Engineer: This site mixes exposed leucines with histidines, charged side chains and open backbone, so a binder has to cover greasy patches while satisfying the polar groups between them. The target is a Mycobacteriales toxin-antitoxin system protein, or possibly one domain of it.

Target sequence: MAGRPHKGDRALIQTRPFDEVLHLVIGRQHAAGIKELSPYLADVLAIHVGREDLVAELGQRQSLPLDQDTDDLLAPYPGRRTLVQTRPHREVWTAVHERQKSAGVSSVSQYVADVLAMHVGREDLVVELGRKEGLPLAM

Starting minibinder, 83 residues: SEAALKEAIKEGLREFASGFMDVLVNLPDKGQKYDSEFYEAYLKHGKAFKAEAEKAKSLEEVEKAFKKYAGKYKKAKEEIKNR

In silico complex, binder last:
Amino acid sequence: MAGRPHKGDRALIQTRPFDEVLHLVIGRQHAAGIKELSPYLADVLAIHVGREDLVAELGQRQSLPLDQDTDDLLAPYPGRRTLVQTRPHREVWTAVHERQKSAGVSSVSQYVADVLAMHVGREDLVVELGRKEGLPLAM
Amino acid sequence: SEAALKEAIKEGLREFASGFMDVLVNLPDKGQKYDSEFYEAYLKHGKAFKAEAEKAKSLEEVEKAFKKYAGKYKKAKEEIKNR
């Protein structure tokens, strides 16, 4: 174990989701009872790549009720993006990079932003992931 | 007009959401650590503004409601930031 930190087997991912997506992600984080965004994002990515064994908090805290009045609030200004970050387990980090390359998405930042848009049901705000496969030829 | 009132309320709600997003950008050590509290403050004051503003009959009443709850939201954010 020389040279590998005990808790430092995590690696950084930065992403710039649309604020409209991020607002909903944070709502999901809050409903899950998770106090901080970075751990929530790490768990979402672990599940996304099929590594539920590396989930730290999601599904292990008392859920808070979703407030339906919250869903009626208007989204943040359209088109704005906010930089956020997460430090998933290195194996999750690696799997995310492999999926980004296999999907032909231009960056990990954009891949994760697109995953988060799908996570909250805003497929209309996906920019690159799966877009060519979803375009109809007979418009 | 009713359309003008609805647009003013929409812009006010966007300002509350923008103020919350600014916390994430401008206070990453506090915003990430206390983001649930900042989110709760945004929801509380944004919903209170919406509820009062939807009863308004003029743009002046919407503006008064906005200033009232934007002020309360600003104070709540400062209290969380100072912990």

How do they fit together?

Analyst: Every structure and binding outcome here is computed, not measured. The binder's first helix runs across target D19, L22, H23 and I26 and the stretch from L74 to T82. Its second helix meets target Q29, H30, K35, L37 and their surroundings.

Engineer: What does M21→Q do in the binder's first helix?

Analyst: It is predicted to impair binding. Methionine rests against target D19, L22 and H23, whereas the glutamine mutant cannot be placed reliably. A polar amide may suit this partly nonpolar patch less well. M21 stays.

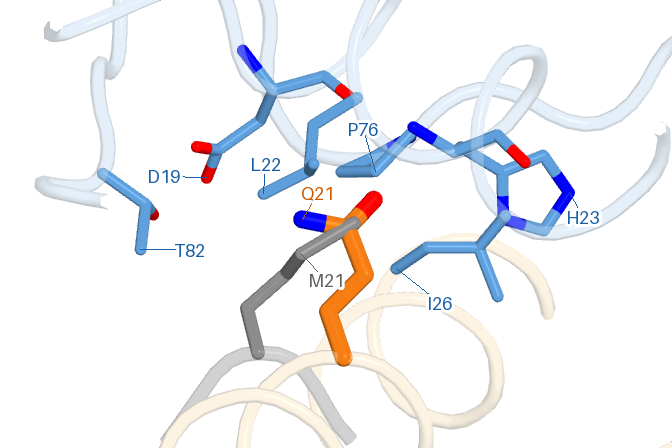
M21→Q near target D19, L22 and H23, with the old side chain gray, the new one orange and target residues blue. In every panel, a dashed line is a polar contact in that particular model; only those that persist from model to model count as bonds in the text.

Engineer: What about R14→K + S36→N + G46→A, spanning both helices?

Analyst: The combination is predicted to improve binding and becomes the working design. Binder K14 keeps arginine's contact with target Y77, and binder A46 just grazes target L74. Where serine only leaned on target K35, asparagine also meets target H30 and hydrogen-bonds to Q29 and the backbone of I34 and K35. That network is a plausible contributor, but no mutation is isolated.

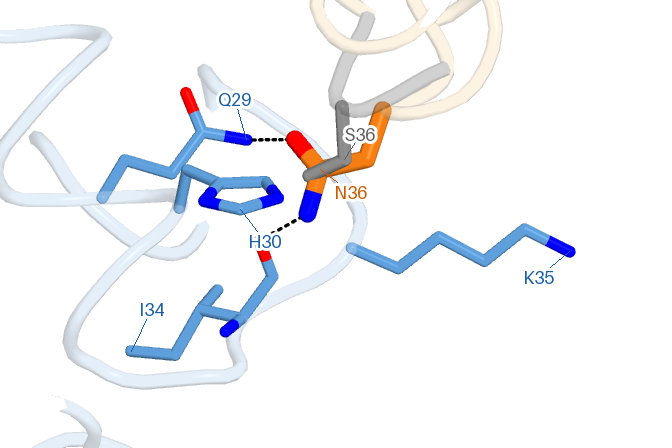
S36→N beside target Q29, H30, I34 and K35.

Engineer: And Y42→K, in the second helix?

Analyst: Binding is predicted to diminish sharply. The tyrosine hydrogen-bonds to target H23 and lies against both H23 and L74. The mutant has no trustworthy bound arrangement, so I can only infer that this design depends on the ring's contacts. The working design is unchanged.

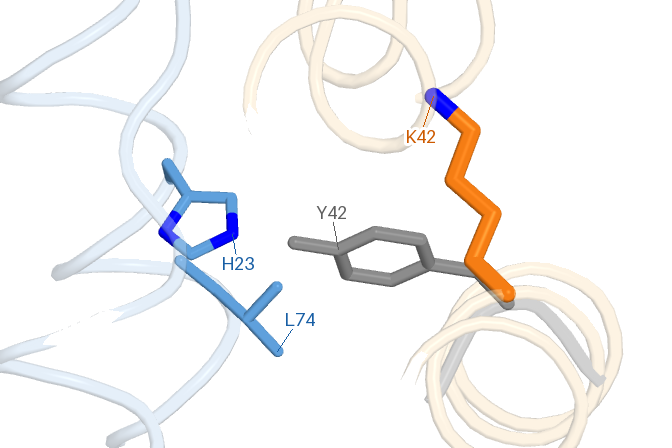
Y42→K near target H23 and L74, with the mutant laid onto the earlier design's pose.

Engineer: How does V25→R fare in the first helix?

Analyst: It is predicted to boost binding. Valine hardly reaches target T82. Arginine hydrogen-bonds to it, forms a salt bridge with target D19 and lies along target R80. The new polar bonds apparently outweigh having a like charge nearby, and flat guanidinium groups can tolerate close approach. R25 is carried forward.

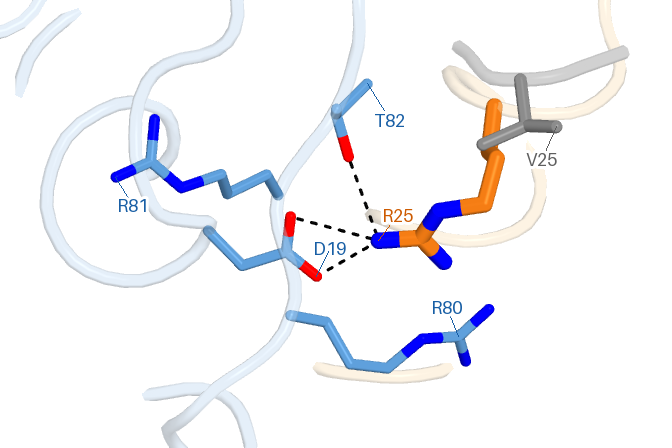
V25→R among target D19, R80 and T82.

Engineer: What happens with D35→S, early in the second helix?

Analyst: This mutation is predicted to be beneficial, and it joins the working design. Aspartate's salt bridge with target K35 gives way to serine hydrogen bonds with target Q29 and the L37 backbone. Binder Q32 now pairs backbone to backbone with target L37 and contacts L37 and V84, although binder K30 and Y34 lose contacts. The smaller side chain may let this end of the helix settle more favorably.

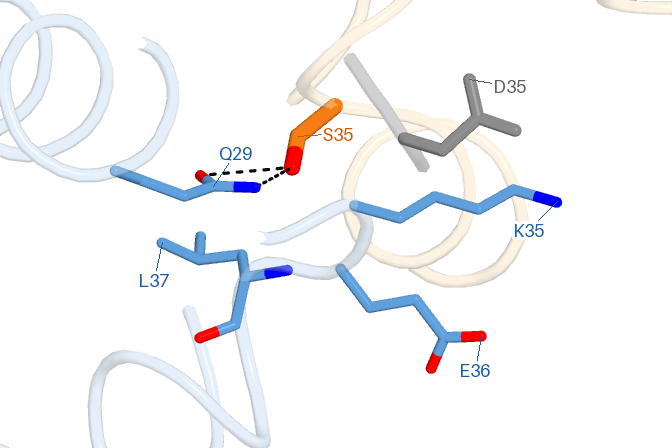
D35→S beside target Q29, K35 and L37.

Engineer: Does K14→M in the first helix change anything?

Analyst: It is predicted to be neutral. Methionine lies against target Y77 as lysine does, and as arginine did, suggesting that this contact needs a long side chain more than a charge. Binder E40 loses its hydrogen bond to target H30 at no evident cost. K14 is retained.

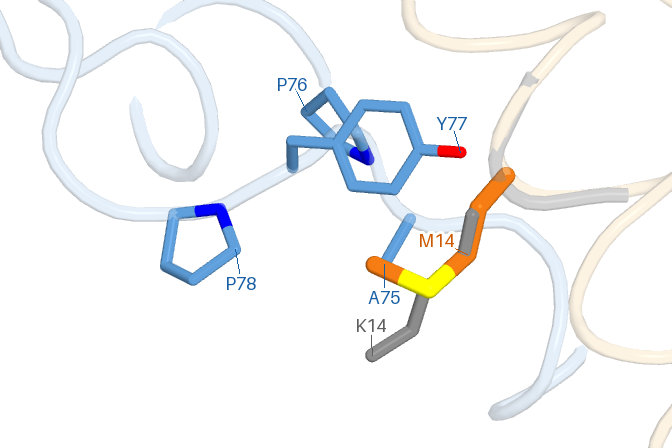
K14→M near target A75, P76 and Y77.

Engineer: How about R25→F + N36→Q + A46→G, across both helices?

Analyst: Together they are predicted to be strongly deleterious. Phenylalanine trades arginine's polar bonds for contact with target L22, I26, L37, T82 and V84. Glutamine hydrogen-bonds to target H30 but lacks the backbone pairing with target K35, and glycine brushes target L73 instead of L74. The binder shifts, and its A17, S18 and F20 lose contacts. The extra hydrophobic contact evidently doesn't compensate, though no single mutation can be blamed. None is kept.

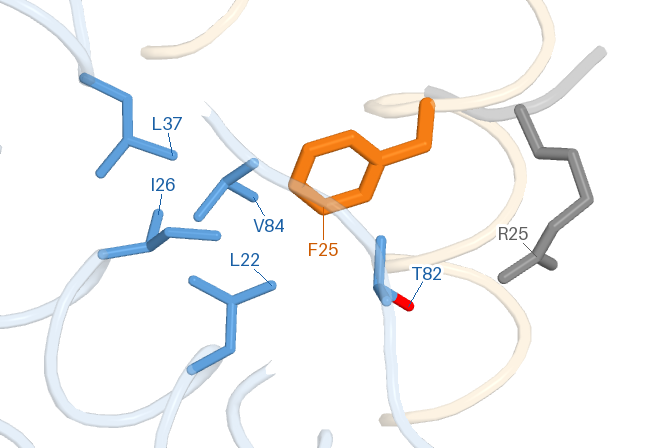
R25→F among target L22, I26, L37, T82 and V84, with the old binder laid onto the new pose.

Engineer: What does Q32→Y do near the start of the second helix?

Analyst: It is predicted to diminish binding, so Q32 stays. Tyrosine still touches target L37 and V84, but it hydrogen-bonds to the backbone of target L83 instead of Q85, and the backbone pairing with L37 disappears. Binder S35 and N36 also lose their bonds to the target backbone. The bulky ring may push this segment out of register.

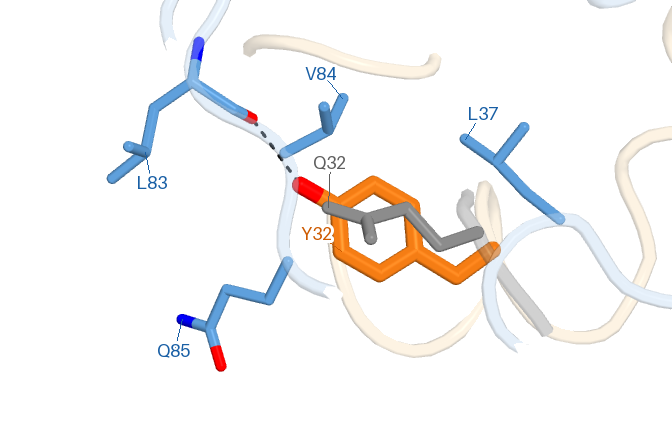
Q32→Y beside target L37, L83, V84 and Q85.

Engineer: And E11→R + M21→K + R25→E, all in the first helix?

Analyst: This mutant is predicted to impair binding and is set aside. Binder position 11 loses its hydrogen bond to target Y77. Lysine at 21 keeps target D19 but gives up L22, H23 and P76. Glutamate at 25 puts a negative charge beside target D19, where the salt bridge was. Repulsion and lost nonpolar contact are both plausible costs, and they can't be separated here.

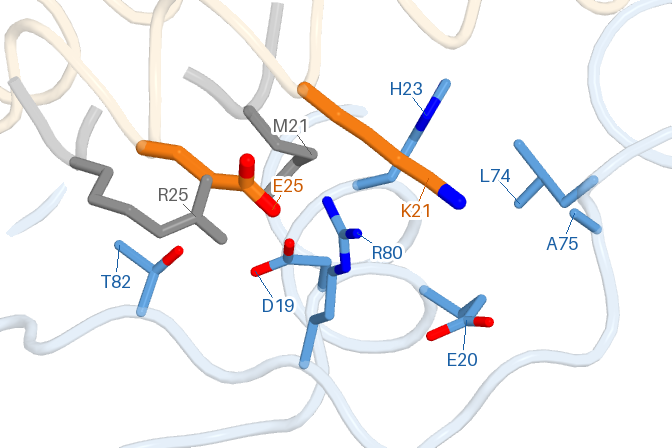
R25→E and M21→K near target D19, H23, R80 and T82.

Engineer: What about E11→R + R25→K + K33→Y?

Analyst: The set is predicted to be deleterious. Arginine at 11 only skims target Y77, and tyrosine at 33 drops the second helix's contact with target E36. Lysine at 25 touches target T82 without arginine's hydrogen bond or its bridge to target D19. Positive charge alone seems not to reproduce arginine's contacts, though the other mutations may share the cost. The working design stands.

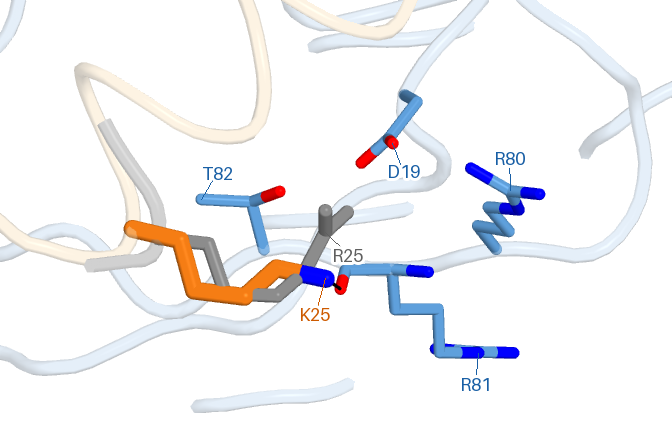
R25→K near target D19, R80 and T82.

Engineer: How does S35→N fare in the second helix?

Analyst: Binding is predicted to diminish. Asparagine makes the same hydrogen bonds to target Q29 and the L37 backbone, so those don't explain it. Elsewhere, binder Q32 loses its hold on target L37, and binder F20 leaves target H23. Since serine outdoes both aspartate and asparagine, small size may be what matters. S35 remains.

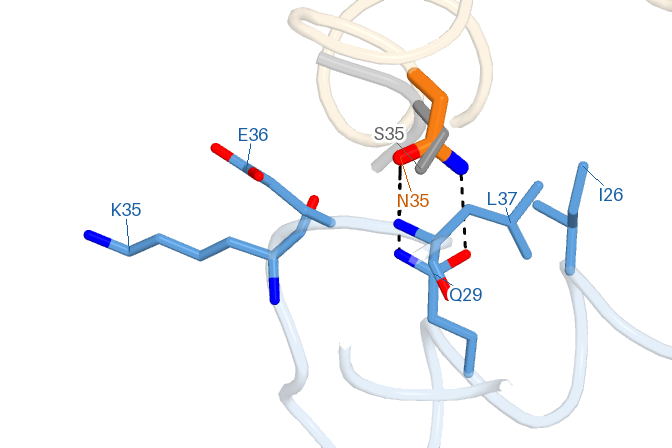
S35→N beside target I26, Q29 and L37.

Engineer: And L13→Q, in the first helix?

Analyst: Predicted binding is essentially unchanged. Leucine sits against target L73 and L74, while glutamine keeps L74 and hydrogen-bonds to the backbone of target D72. Other contacts come and go, perhaps balancing out. The working design keeps L13.

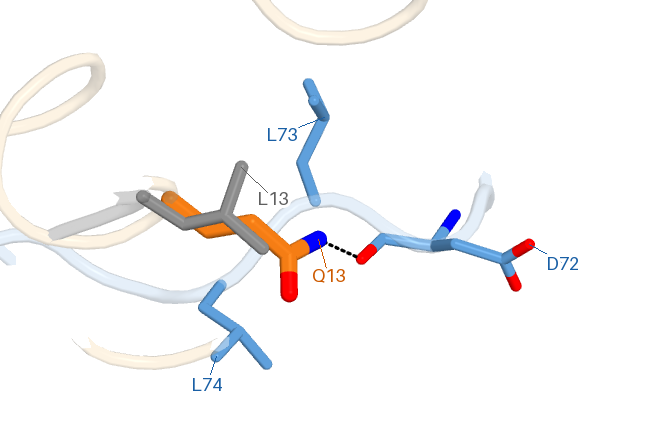
L13→Q near target D72, L73 and L74.

Engineer: What does L24→R do, further along that helix?

Analyst: It is predicted to impair binding. Leucine covers target L22 and I26, but arginine keeps only I26, and binder Q32 and K33 lose contacts too. A charged group probably suits this hydrophobic patch poorly, unlike neighboring position 25, where arginine finds an acidic partner. L24 stays.

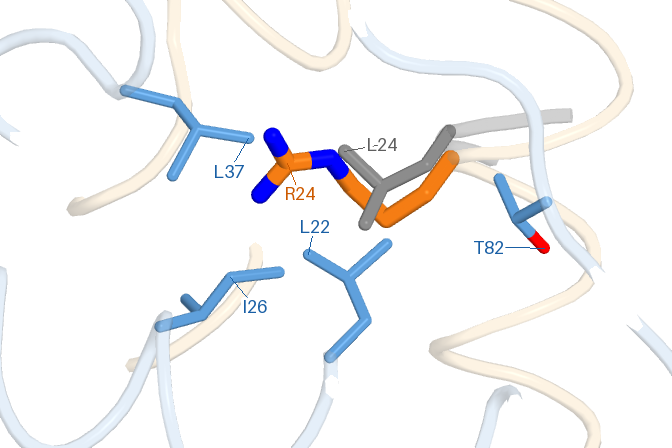
L24→R beside target L22, I26 and L37.

Engineer: What happens with A17→L + R25→K + K33→N?

Analyst: They are predicted to diminish binding greatly, and none is adopted. Alanine nestles against target A75 and P76, whereas leucine contacts target D19 and H23 instead. Lysine again lacks the bridge to target D19, and asparagine scarcely reaches target E36. Binder S18, F20 and M21 also lose contacts. Bulk at 17 might lift the helix off the target loop, but that effect isn't isolated.

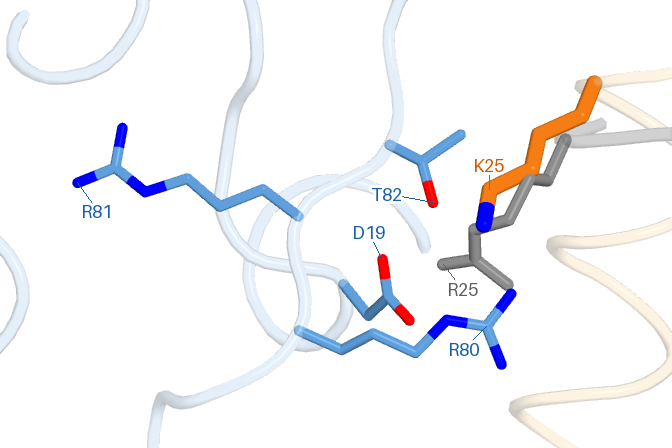
R25→K with target D19, R80, R81 and T82.

Engineer: What does Y42→K do in the current working design?

Analyst: Here it is predicted to improve binding, and it is carried forward. Tyrosine's hydrogen bond and contact with target H23 go, and lysine lies against target L74. Binder Y39 gains a hydrogen bond to target D71, binder K14 gains one to the backbone of target A75, and binder S35 meets target I26, while binder E11, L13 and A17 each give up a contact.

The same mutation was predicted to be strongly deleterious before R25 and S35 were present. They may anchor the binder well enough to make the ring dispensable.

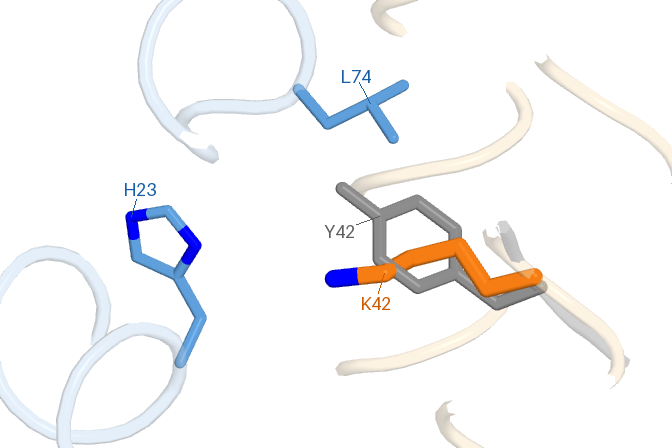
Y42→K beside target H23 and L74.

Engineer: And Y39→D, a turn away in the second helix?

Analyst: It is predicted to impair binding severely. Tyrosine spreads over target I26, G27 and H30 and hydrogen-bonds to target D71. Aspartate touches target I26 and hydrogen-bonds to H30, but loses G27 and D71, while binder E40 loses its own bond to that histidine. A short acid probably cannot cover the surface that the target's glycine leaves open. Y39 stays.

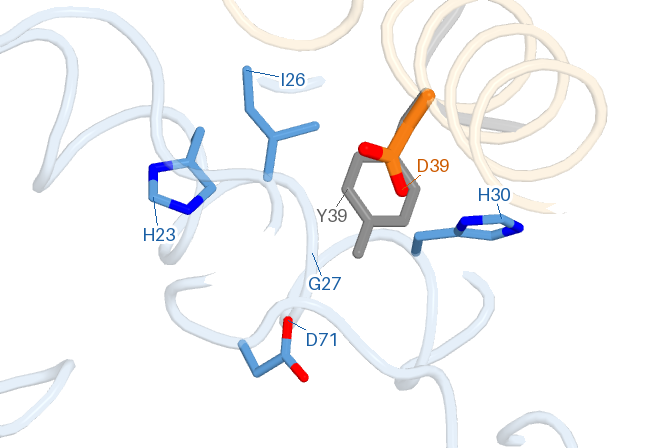
Y39→D among target I26, G27, H30 and D71.

Engineer: Which design comes out best overall?

Analyst: The one carrying R14→K + V25→R + D35→S + S36→N + Y42→K + G46→A. It is predicted to bind far better than the starting design, with a confidently modelled interface.

Final sequence: SEAALKEAIKEGLKEFASGFMDVLRNLPDKGQKYSNEFYEAKLKHAKAFKAEAEKAKSLEEVEKAFKKYAGKYKKAKEEIKNR

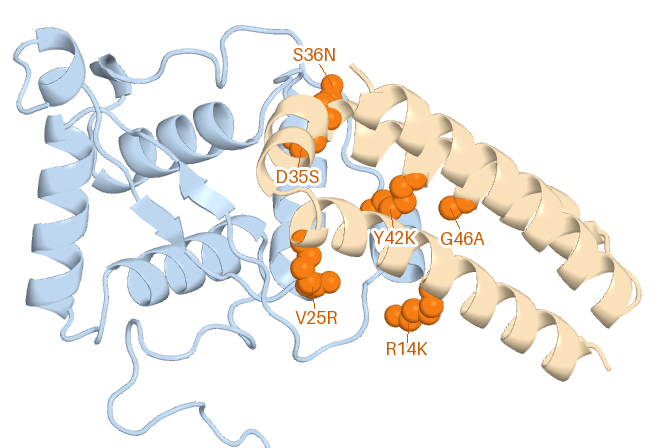
The whole final complex, with the target pale blue, the binder pale orange and side chains that differ from the start as orange spheres.

Engineer: So what does this target want from a binder?

Analyst: The predictions favor a nonpolar center with polar anchors around it. Binder F20, M21 and L24 cover the target helix around L22 and I26, and the ring of binder Y39 lies over target G27 and H30. At binder 25 they favor arginine, linking target D19 and T82. Glutamine at 32, a small serine at 35 and asparagine at 36 accompany hydrogen bonding to the target backbone at K35 and L37. Binder 13 tolerates glutamine and 14 methionine, while lysine at 42 is favored only in the design already holding R25 and S35.

They disfavor polar or charged replacements at binder 21 and 24, a short acid at 39, and extra bulk at 32 and 35. Bulk at 17 and substitutes for R25 also look costly, although that evidence comes only from combined mutations.